Designing a minibinder against a bacterial nucleotidyl transferase domain

The surface covered by the binder ran from a helix rich in basic and aliphatic side chains, through a loop, onto a strand and its charged neighbours. It belonged to a bacterial polymerase nucleotidyl transferase domain-containing protein, and the binder, a helical protein of 81 residues, faced it with its second and third helices.

Target sequence: MNKKVEIKQIAELIKEKLLINSIFLFGSYAYGNPDSDSDIDLCVVTNDEKRKLDIIREIRKLVMPFIKEPLDLLVYKVDEFNSRAAIKSTLEYKIKNEGILL

Starting binder: MLSQEELRRRMRELLAEVERLEREVEAAGKKGKPSWLVKYQLKELIHLSRDILRGEEVDEEDVRAYAEHLAEIAEAWKALQ

In silico complex, binder last:
Amino acid sequence: MNKKVEIKQIAELIKEKLLINSIFLFGSYAYGNPDSDSDIDLCVVTNDEKRKLDIIREIRKLVMPFIKEPLDLLVYKVDEFNSRAAIKSTLEYKIKNEGILL
Amino acid sequence: MLSQEELRRRMRELLAEVERLEREVEAAGKKGKPSWLVKYQLKELIHLSRDILRGEEVDEEDVRAYAEHLAEIAEAWKALQ
Repeated sequence: MNKKVEIKQIAELIKEKLLINSIFLFGSYAYGNPDSDSDIDLCVVTNDEKRKLDIIREIRKLVMPFIKEPLDLLVYKVDEFNSRAAIKSTLEYKIKNEGILL
Repeated sequence: MLSQEELRRRMRELLAEVERLEREVEAAGKKGKPSWLVKYQLKELIHLSRDILRGEEVDEEDVRAYAEHLAEIAEAWKALQ
């Protein structure tokens, strides 16, 4: 199976079950040269009012049956992400401008 | 009820515990899904500690939930040894 197709299906599942604004793929699968040990790197931006920790736990519970690779998961509230992504030196800026919107 | 200074001190102590455990997990070099889950949950806690400490006021319930989650991760790691 094409890995990007699998990753997009995982992102669609997350968006279907949770209150999500956007999901970005970043890291080696987005702009690098992934190998068999590479993480899947996902950045989830949400309007959900729940504690970030609870949202992270829900996402992991939802996707664990379907994911084979290690998952590096970042979760942001919308205002927080936009504030960080406006600053050129941040990881969030790179994710917003160079990542793959899923 | 803890003061803001006490809550921030507690969060920094929890972060130090997370970082110590993260180093232990990395040094063990175990493979497989249960092991990398421990690794990435610890990484998430490091990230979350920075978010909590950046806030104007630290919420005591956030600190409590963080501590409880760290305890769960530590127990899962112990079970893998």

All structures and outcomes were computed, not measured, with each effect inferred by comparing predicted interfaces. Every substitution was made in the binder, and every variant was built on the best design so far, called the incumbent.

1. Tyrosine 40 to glutamine was assessed, and the binder was predicted to fall far short of the incumbent. On helix 2, Tyr40 had hydrogen-bonded to target Asp39 and rested against Asp39, Pro70, Leu71 and Asp72. Glutamine kept Pro70 and Leu71 and bonded to the Leu71 backbone, while binder Lys43 paired with target Asp39. In this background those gains apparently did not repay the loss of the ring and of nearby packing.

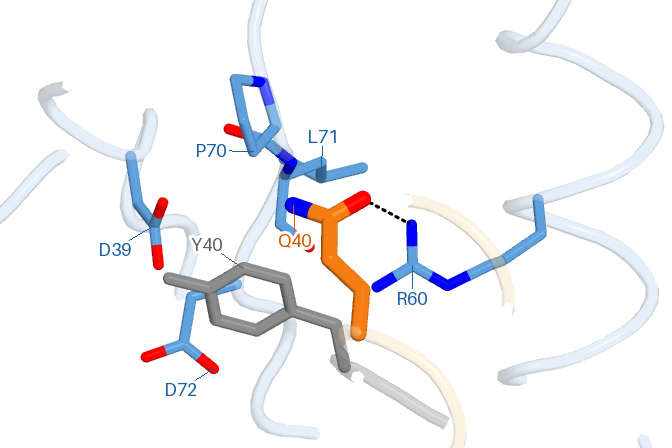
Tyrosine 40 (gray) to glutamine (orange), with target Asp39, Arg60, Pro70, Leu71 and Asp72 in blue. These views use one predicted model apiece and draw its polar contacts as dashes; the text follows the consensus of the predictions, so the two can differ.

2. The variant with lysine 33 to arginine and aspartate 51 to glutamate looked like a much worse binder than the incumbent in the prediction. Arg33 preserved the hydrogen bonds to the backbone of target Met64 and Ile67, and Glu51 the salt bridge to target Lys52. Binder positions 33 and 36 both lost their packing against Met64, a modest change that did not fully explain the drop.

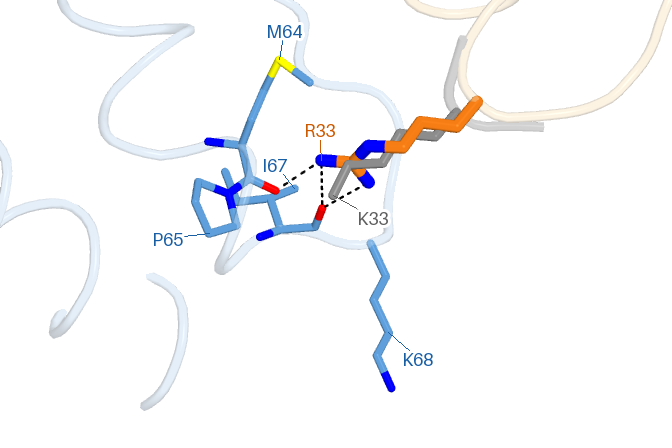
Lysine 33 to arginine, beside target Met64, Pro65, Ile67 and Lys68.

3. With lysine 33 to leucine, glutamate 44 to alanine and aspartate 62 to glutamate, predicted binding went down sharply. The variant could not be placed reliably on the target. Leucine could not supply the lysine's hydrogen bonds, alanine could not pair with target Arg60, and the acid facing target Arg51 had grown longer. Any of these might have contributed.

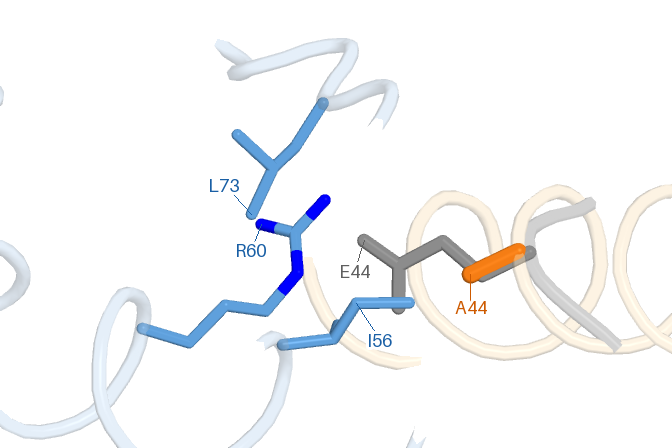
Glutamate 44 to alanine, laid onto the incumbent's pose, with target Ile56, Arg60 and Leu73.

4. Lysine 43 to arginine with alanine 65 to glycine produced far looser modelled binding than the incumbent's. Arginine retained the salt bridge to target Asp72 but not the close packing, and glycine gave up the contact with target Arg51. Glycine also tends to destabilize helices, so helix 3 may have suffered.

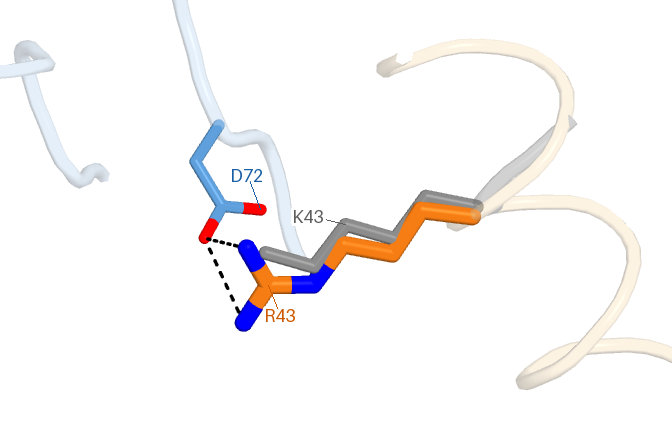
Lysine 43 to arginine, beside target Asp72.

5. Tryptophan 36 to methionine and aspartate 51 to tyrosine: predicted binding deteriorated greatly. No dependable arrangement of the complex emerged. Trp36 had spread across target Met64, Glu69, Pro70 and Leu71, and Asp51 had paired with target Lys52, so helix 2 probably lost support near both ends.

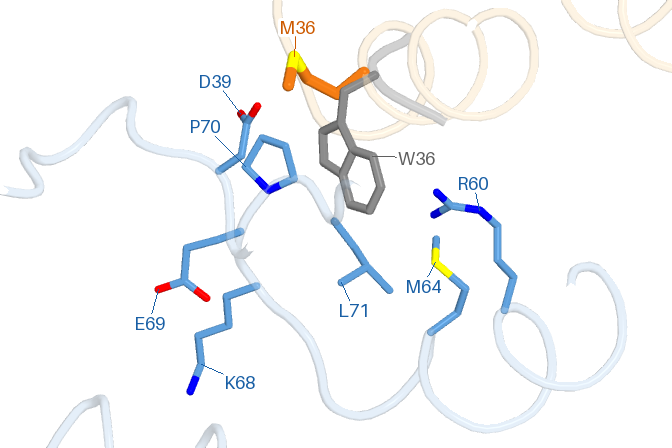
Tryptophan 36 to methionine, overlaid on the incumbent's pose near target Met64, Glu69, Pro70 and Leu71.

6. Leucine 37 to histidine was assessed with glutamate 61 to lysine, and the binder was predicted to underperform the incumbent by a wide margin. Its position on the target was uncertain. Leu37 had lain against target Arg60 and Met64, whereas Glu61 had only grazed target Arg51. Histidine may have fitted poorly, or the new lysine may have been repelled by that arginine.

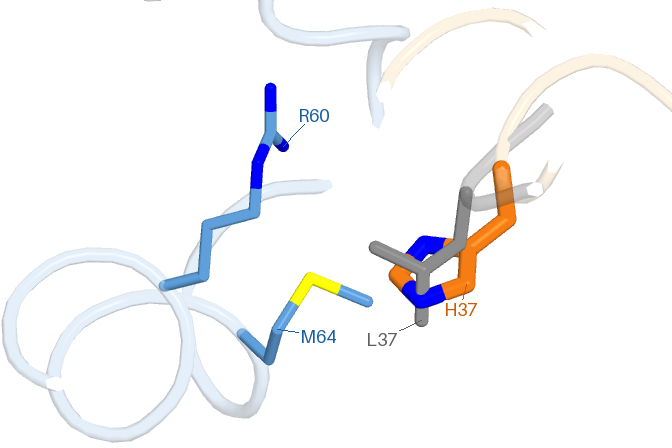
Leucine 37 to histidine, laid onto the incumbent's pose, with target Arg60 and Met64.

7. The variant with tyrosine 40 to valine and arginine 54 to glutamate looked like a far worse binder when modelled. Of the tyrosine's partners, the short valine reached only target Pro70, and binder Glu44 lost packing against target Ile56 and Arg60. Glu54 turned a like-charge encounter with target Arg84 into a salt bridge, but this and other new contacts seemed insufficient compensation.

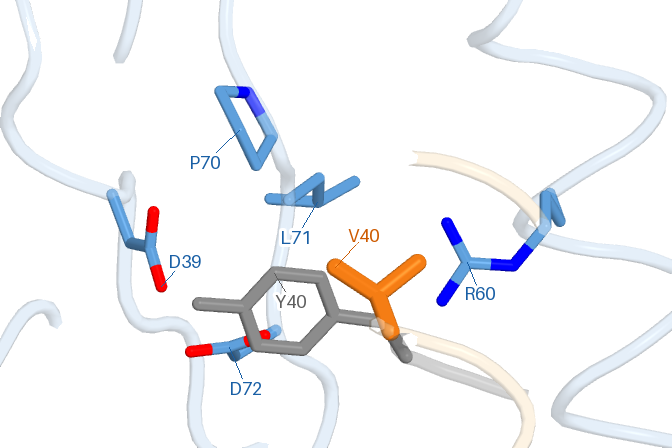
Tyrosine 40 to valine, with target Asp39, Arg60, Pro70, Leu71 and Asp72.

8. With glutamate 72 to glycine, expected binding fell steeply. The complex could no longer be modelled with confidence. Glu72, on helix 3, had formed a salt bridge with target Arg57. This lone substitution showed that the position mattered, although the cause could have been the missing charge, a more flexible helix, or both.

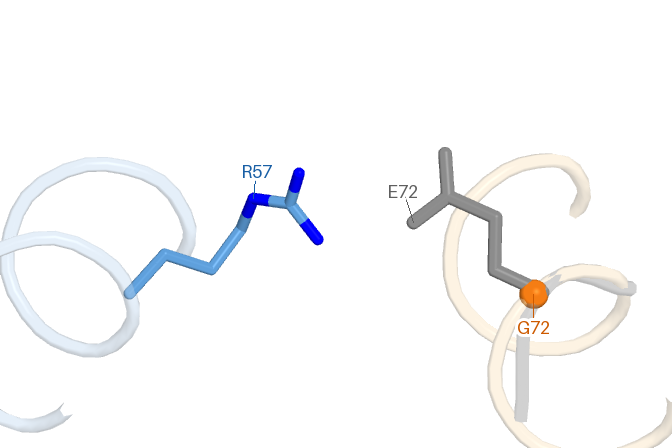
Glutamate 72 to glycine, overlaid on the incumbent's pose beside target Arg57.

9. Histidine 69 to tyrosine produced tighter predicted binding, and this variant became the incumbent. Both rings lay against target Leu53 and Arg57 from helix 3, and the larger tyrosine plausibly covered the leucine and the arginine's aliphatic stem better. Elsewhere, binder Trp36 exchanged target Met64 for Ile67, so the contacts did not settle the cause.

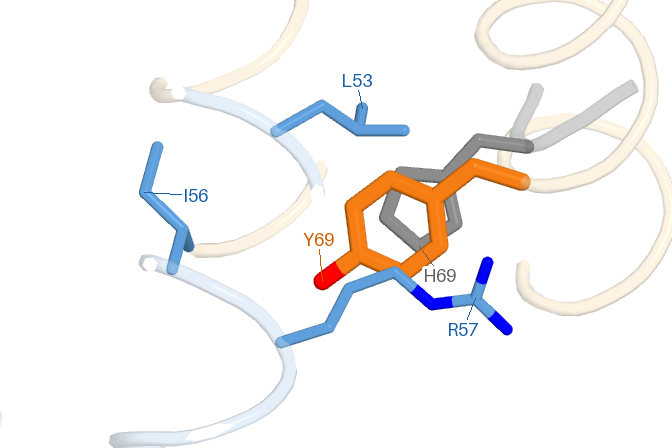
Histidine 69 to tyrosine, with target Leu53, Ile56 and Arg57.

10. Tyrosine 40 to glutamine and glutamate 44 to aspartate: computed binding improved over the incumbent, and both substitutions were carried forward. Gln40 again bonded to the backbone of target Leu71, but now also touched and hydrogen-bonded to target Arg60. Asp44 kept the salt bridge to that arginine. Glutamine had been very costly in variant 1, so the shorter acid may have let both side chains share Arg60, although binder Tyr69 was also new since then.

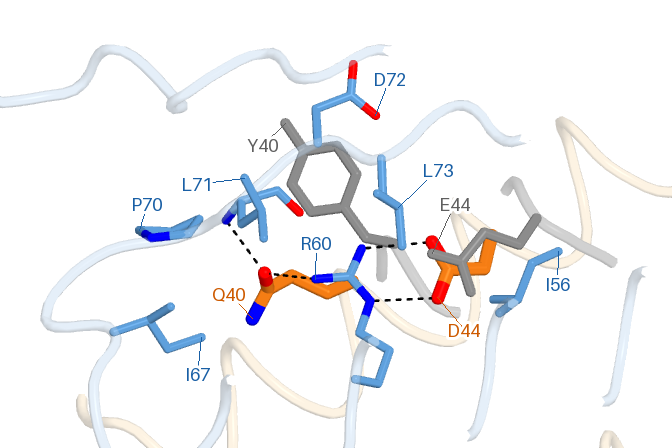
Tyrosine 40 to glutamine and glutamate 44 to aspartate, near target Ile56, Arg60, Pro70 and Leu71.

11. Leucine 37 to glycine and tyrosine 69 to methionine were assessed together, and the binder was predicted to perform far below the incumbent. Met69 still reached target Leu53 and Arg57. Gly37 lost target Met64, as did binder Lys33, and binder Trp36 left target Ile67. This suggested a loosened end of helix 2, though losing the ring at 69 may also have counted.

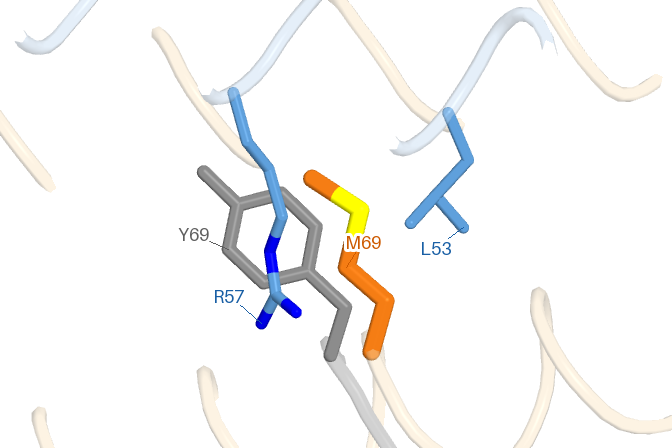
Tyrosine 69 to methionine, beside target Leu53 and Arg57.

12. The tryptophan 36 to phenylalanine variant looked neither better nor worse in the prediction, so the incumbent stayed. Phenylalanine kept target Ile67, Glu69 and Pro70 and traded Lys68 for Met64. The smaller aromatic ring seemed sufficient for this patch.

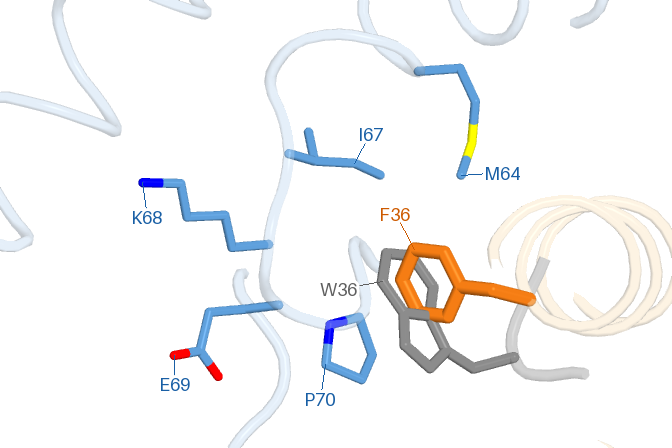
Tryptophan 36 to phenylalanine, with target Met64 and Ile67 through Pro70.

13. With serine 3 to threonine, predicted binding stayed about level, and the substitution was not kept. Neither side chain made lasting contact with the target from this loop near the binder's amino terminus, which probably explained the indifference.

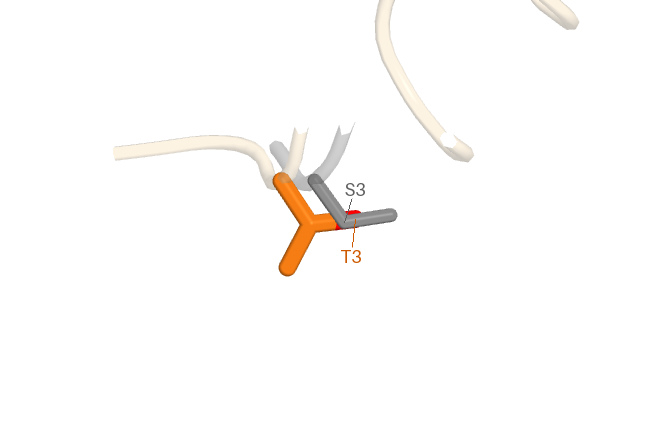
Serine 3 to threonine, with no target residue near enough to draw.

14. Lysine 33 to arginine, tryptophan 36 to phenylalanine and leucine 37 to glutamate together produced tighter modelled binding and gave a new incumbent. Arg33 held the backbone of target Met64 and Ile67, while binder Phe36, Glu37 and Gln40 gathered around Met64. Farther along, binder Asp51 gained a salt bridge to target Arg84. An extra acid may have suited the basic target helix, but phenylalanine alone had been neutral and neither other substitution was isolated.

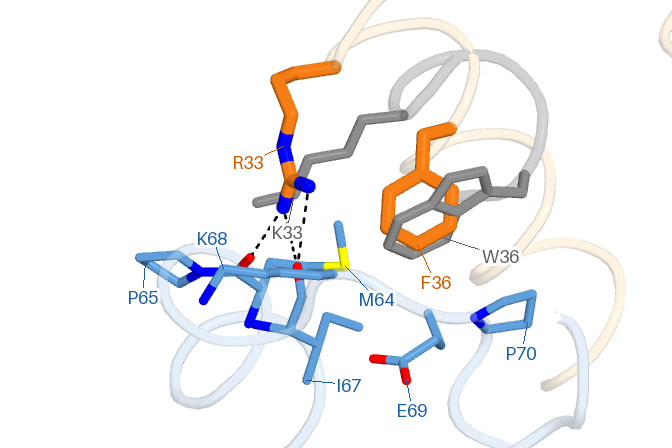
Tryptophan 36 to phenylalanine and lysine 33 to arginine, near target Met64, Ile67, Glu69 and Pro70.

15. Glutamine 41 to aspartate, aspartate 44 to leucine and arginine 54 to tryptophan: predicted binding deteriorated severely. Target Arg60 lost its salt bridge with binder position 44 and its hydrogen bond with Gln40, pairing instead with binder Asp41 and Glu37. Trp54 still leaned on target Arg84 but could not pair with target Glu92. New salt bridges were apparently no substitute for the earlier arrangement.

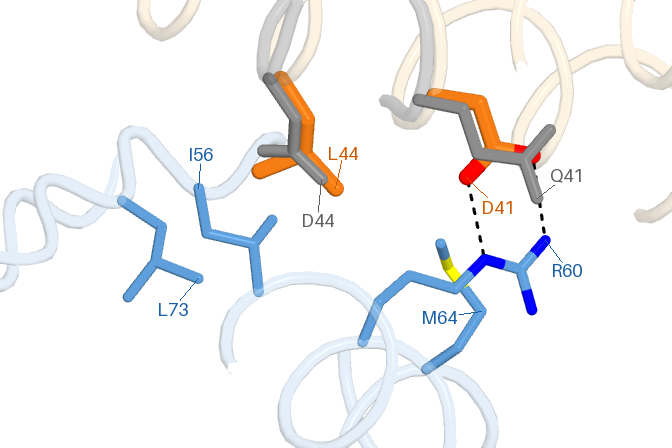
Aspartate 44 to leucine and glutamine 41 to aspartate, with target Ile56, Arg60, Met64 and Leu73.

16. Arginine 33 to asparagine, phenylalanine 36 to tryptophan and glutamine 41 to methionine were assessed, and the binder was predicted to underperform the incumbent. Asparagine, presumably too short, lost the hydrogen bonds to the target backbone. Tryptophan touched only target Glu69 and Pro70, and Met41 found no stable partner. The weaker hold around target Met64 and Ile67 was a likely cause.

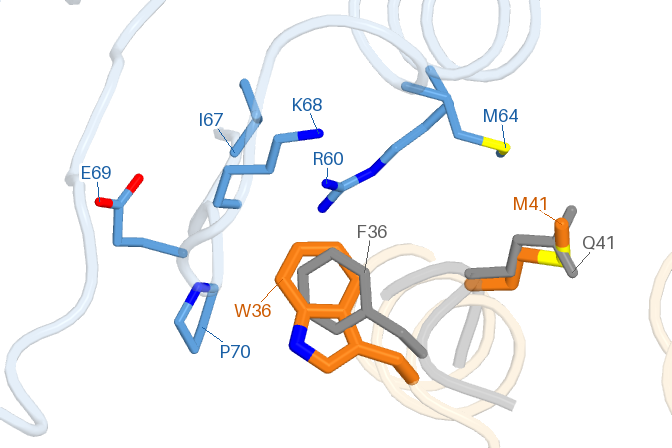
Phenylalanine 36 to tryptophan and glutamine 41 to methionine, near target Arg60, Met64, Glu69 and Pro70.

17. The variant with phenylalanine 36 to tryptophan and tyrosine 69 to glutamine looked like a much worse binder when modelled. Tryptophan again missed target Met64 and Ile67, and binder Leu48 lost target Ile56. Gln69 kept target Leu53 and Arg57 and even added a hydrogen bond to Arg57. Since the two aromatics at 36 had been equivalent earlier, the missing tyrosine ring was a reasonable but unproven suspect.

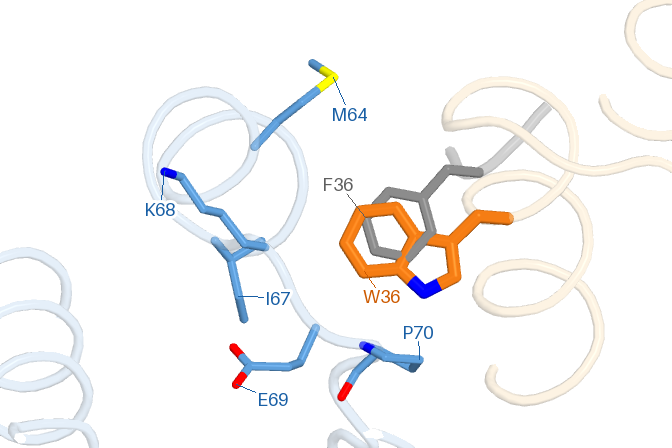
Phenylalanine 36 to tryptophan, with target Met64 and Ile67 through Pro70.

18. With arginine 33 to lysine and aspartate 51 to serine, expected binding stayed put, as did the incumbent. Lysine made the same backbone hydrogen bonds as arginine. Ser51 gave up salt bridges to target Lys52 and Arg84 but hydrogen-bonded to Lys52 and Glu80. Removing a negative charge from beside Glu80 may have helped balance the exchange.

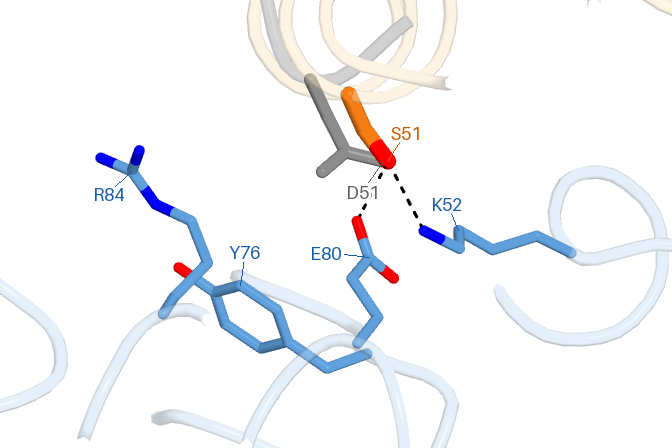
Aspartate 51 to serine, with target Lys52, Tyr76, Glu80 and Arg84.

19. Leucine 45 to glutamate produced looser predicted binding than the incumbent's. Leu45, on helix 2, had only brushed target Leu53, and glutamate made no persistent contact. Yet binder Phe36 lost target Met64 and Ile67, and binder Gln40 also left Met64. The effect was probably indirect, with the new charge disturbing how the helix sat.

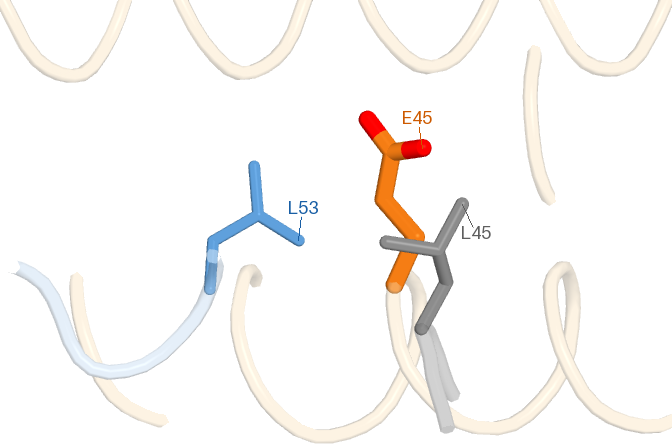
Leucine 45 to glutamate, beside target Leu53.

The best design overall was variant 14, which had a confidently modelled interface and was predicted to bind far better than the start. It carried lysine 33 to arginine, tryptophan 36 to phenylalanine, leucine 37 to glutamate, tyrosine 40 to glutamine, glutamate 44 to aspartate and histidine 69 to tyrosine.

Final binder: MLSQEELRRRMRELLAEVERLEREVEAAGKKGRPSFEVKQQLKDLIHLSRDILRGEEVDEEDVRAYAEYLAEIAEAWKALQ

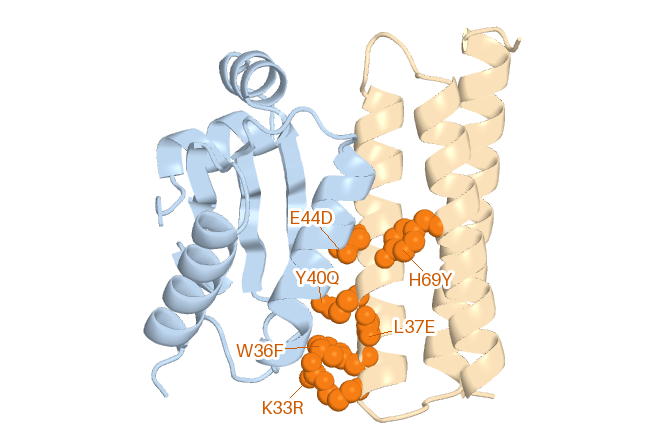
The whole final complex, with the target pale blue, the binder pale orange and the side chains that differ from the start as orange spheres.

On binder helix 2, the predictions favored a long, basic hydrogen-bond donor at 33, lysine or arginine, to reach the backbone of target Met64 and Ile67. They favored an aromatic ring at 36 over the target's Pro70 loop, and a side chain at 37 able to rest on target Met64, as leucine and glutamate did. At the centre they preferred Gln40 together with Asp44, linking target Arg60 to the backbone of Leu71. In the best design, binder Lys43 and His47 met target Asp39 and Asp72, binder Leu48 covered target Lys52, Leu53 and Ile56, and binder Arg54 paired with target Glu92. Position 51 appeared to accept either aspartate or serine.

On helix 3, the predictions favored tyrosine at 69 against target Leu53 and Arg57, flanked by acids at 62 and 72 facing target Arg51 and Arg57. They went against variants that put glycine in either contact helix, valine at 40, a side chain unable to reach the target backbone at 33, or an uncharged residue at 44, although most of those substitutions came with others. They also disfavored an acid in place of Leu45, and glutamine at 40 when introduced alone into the starting design.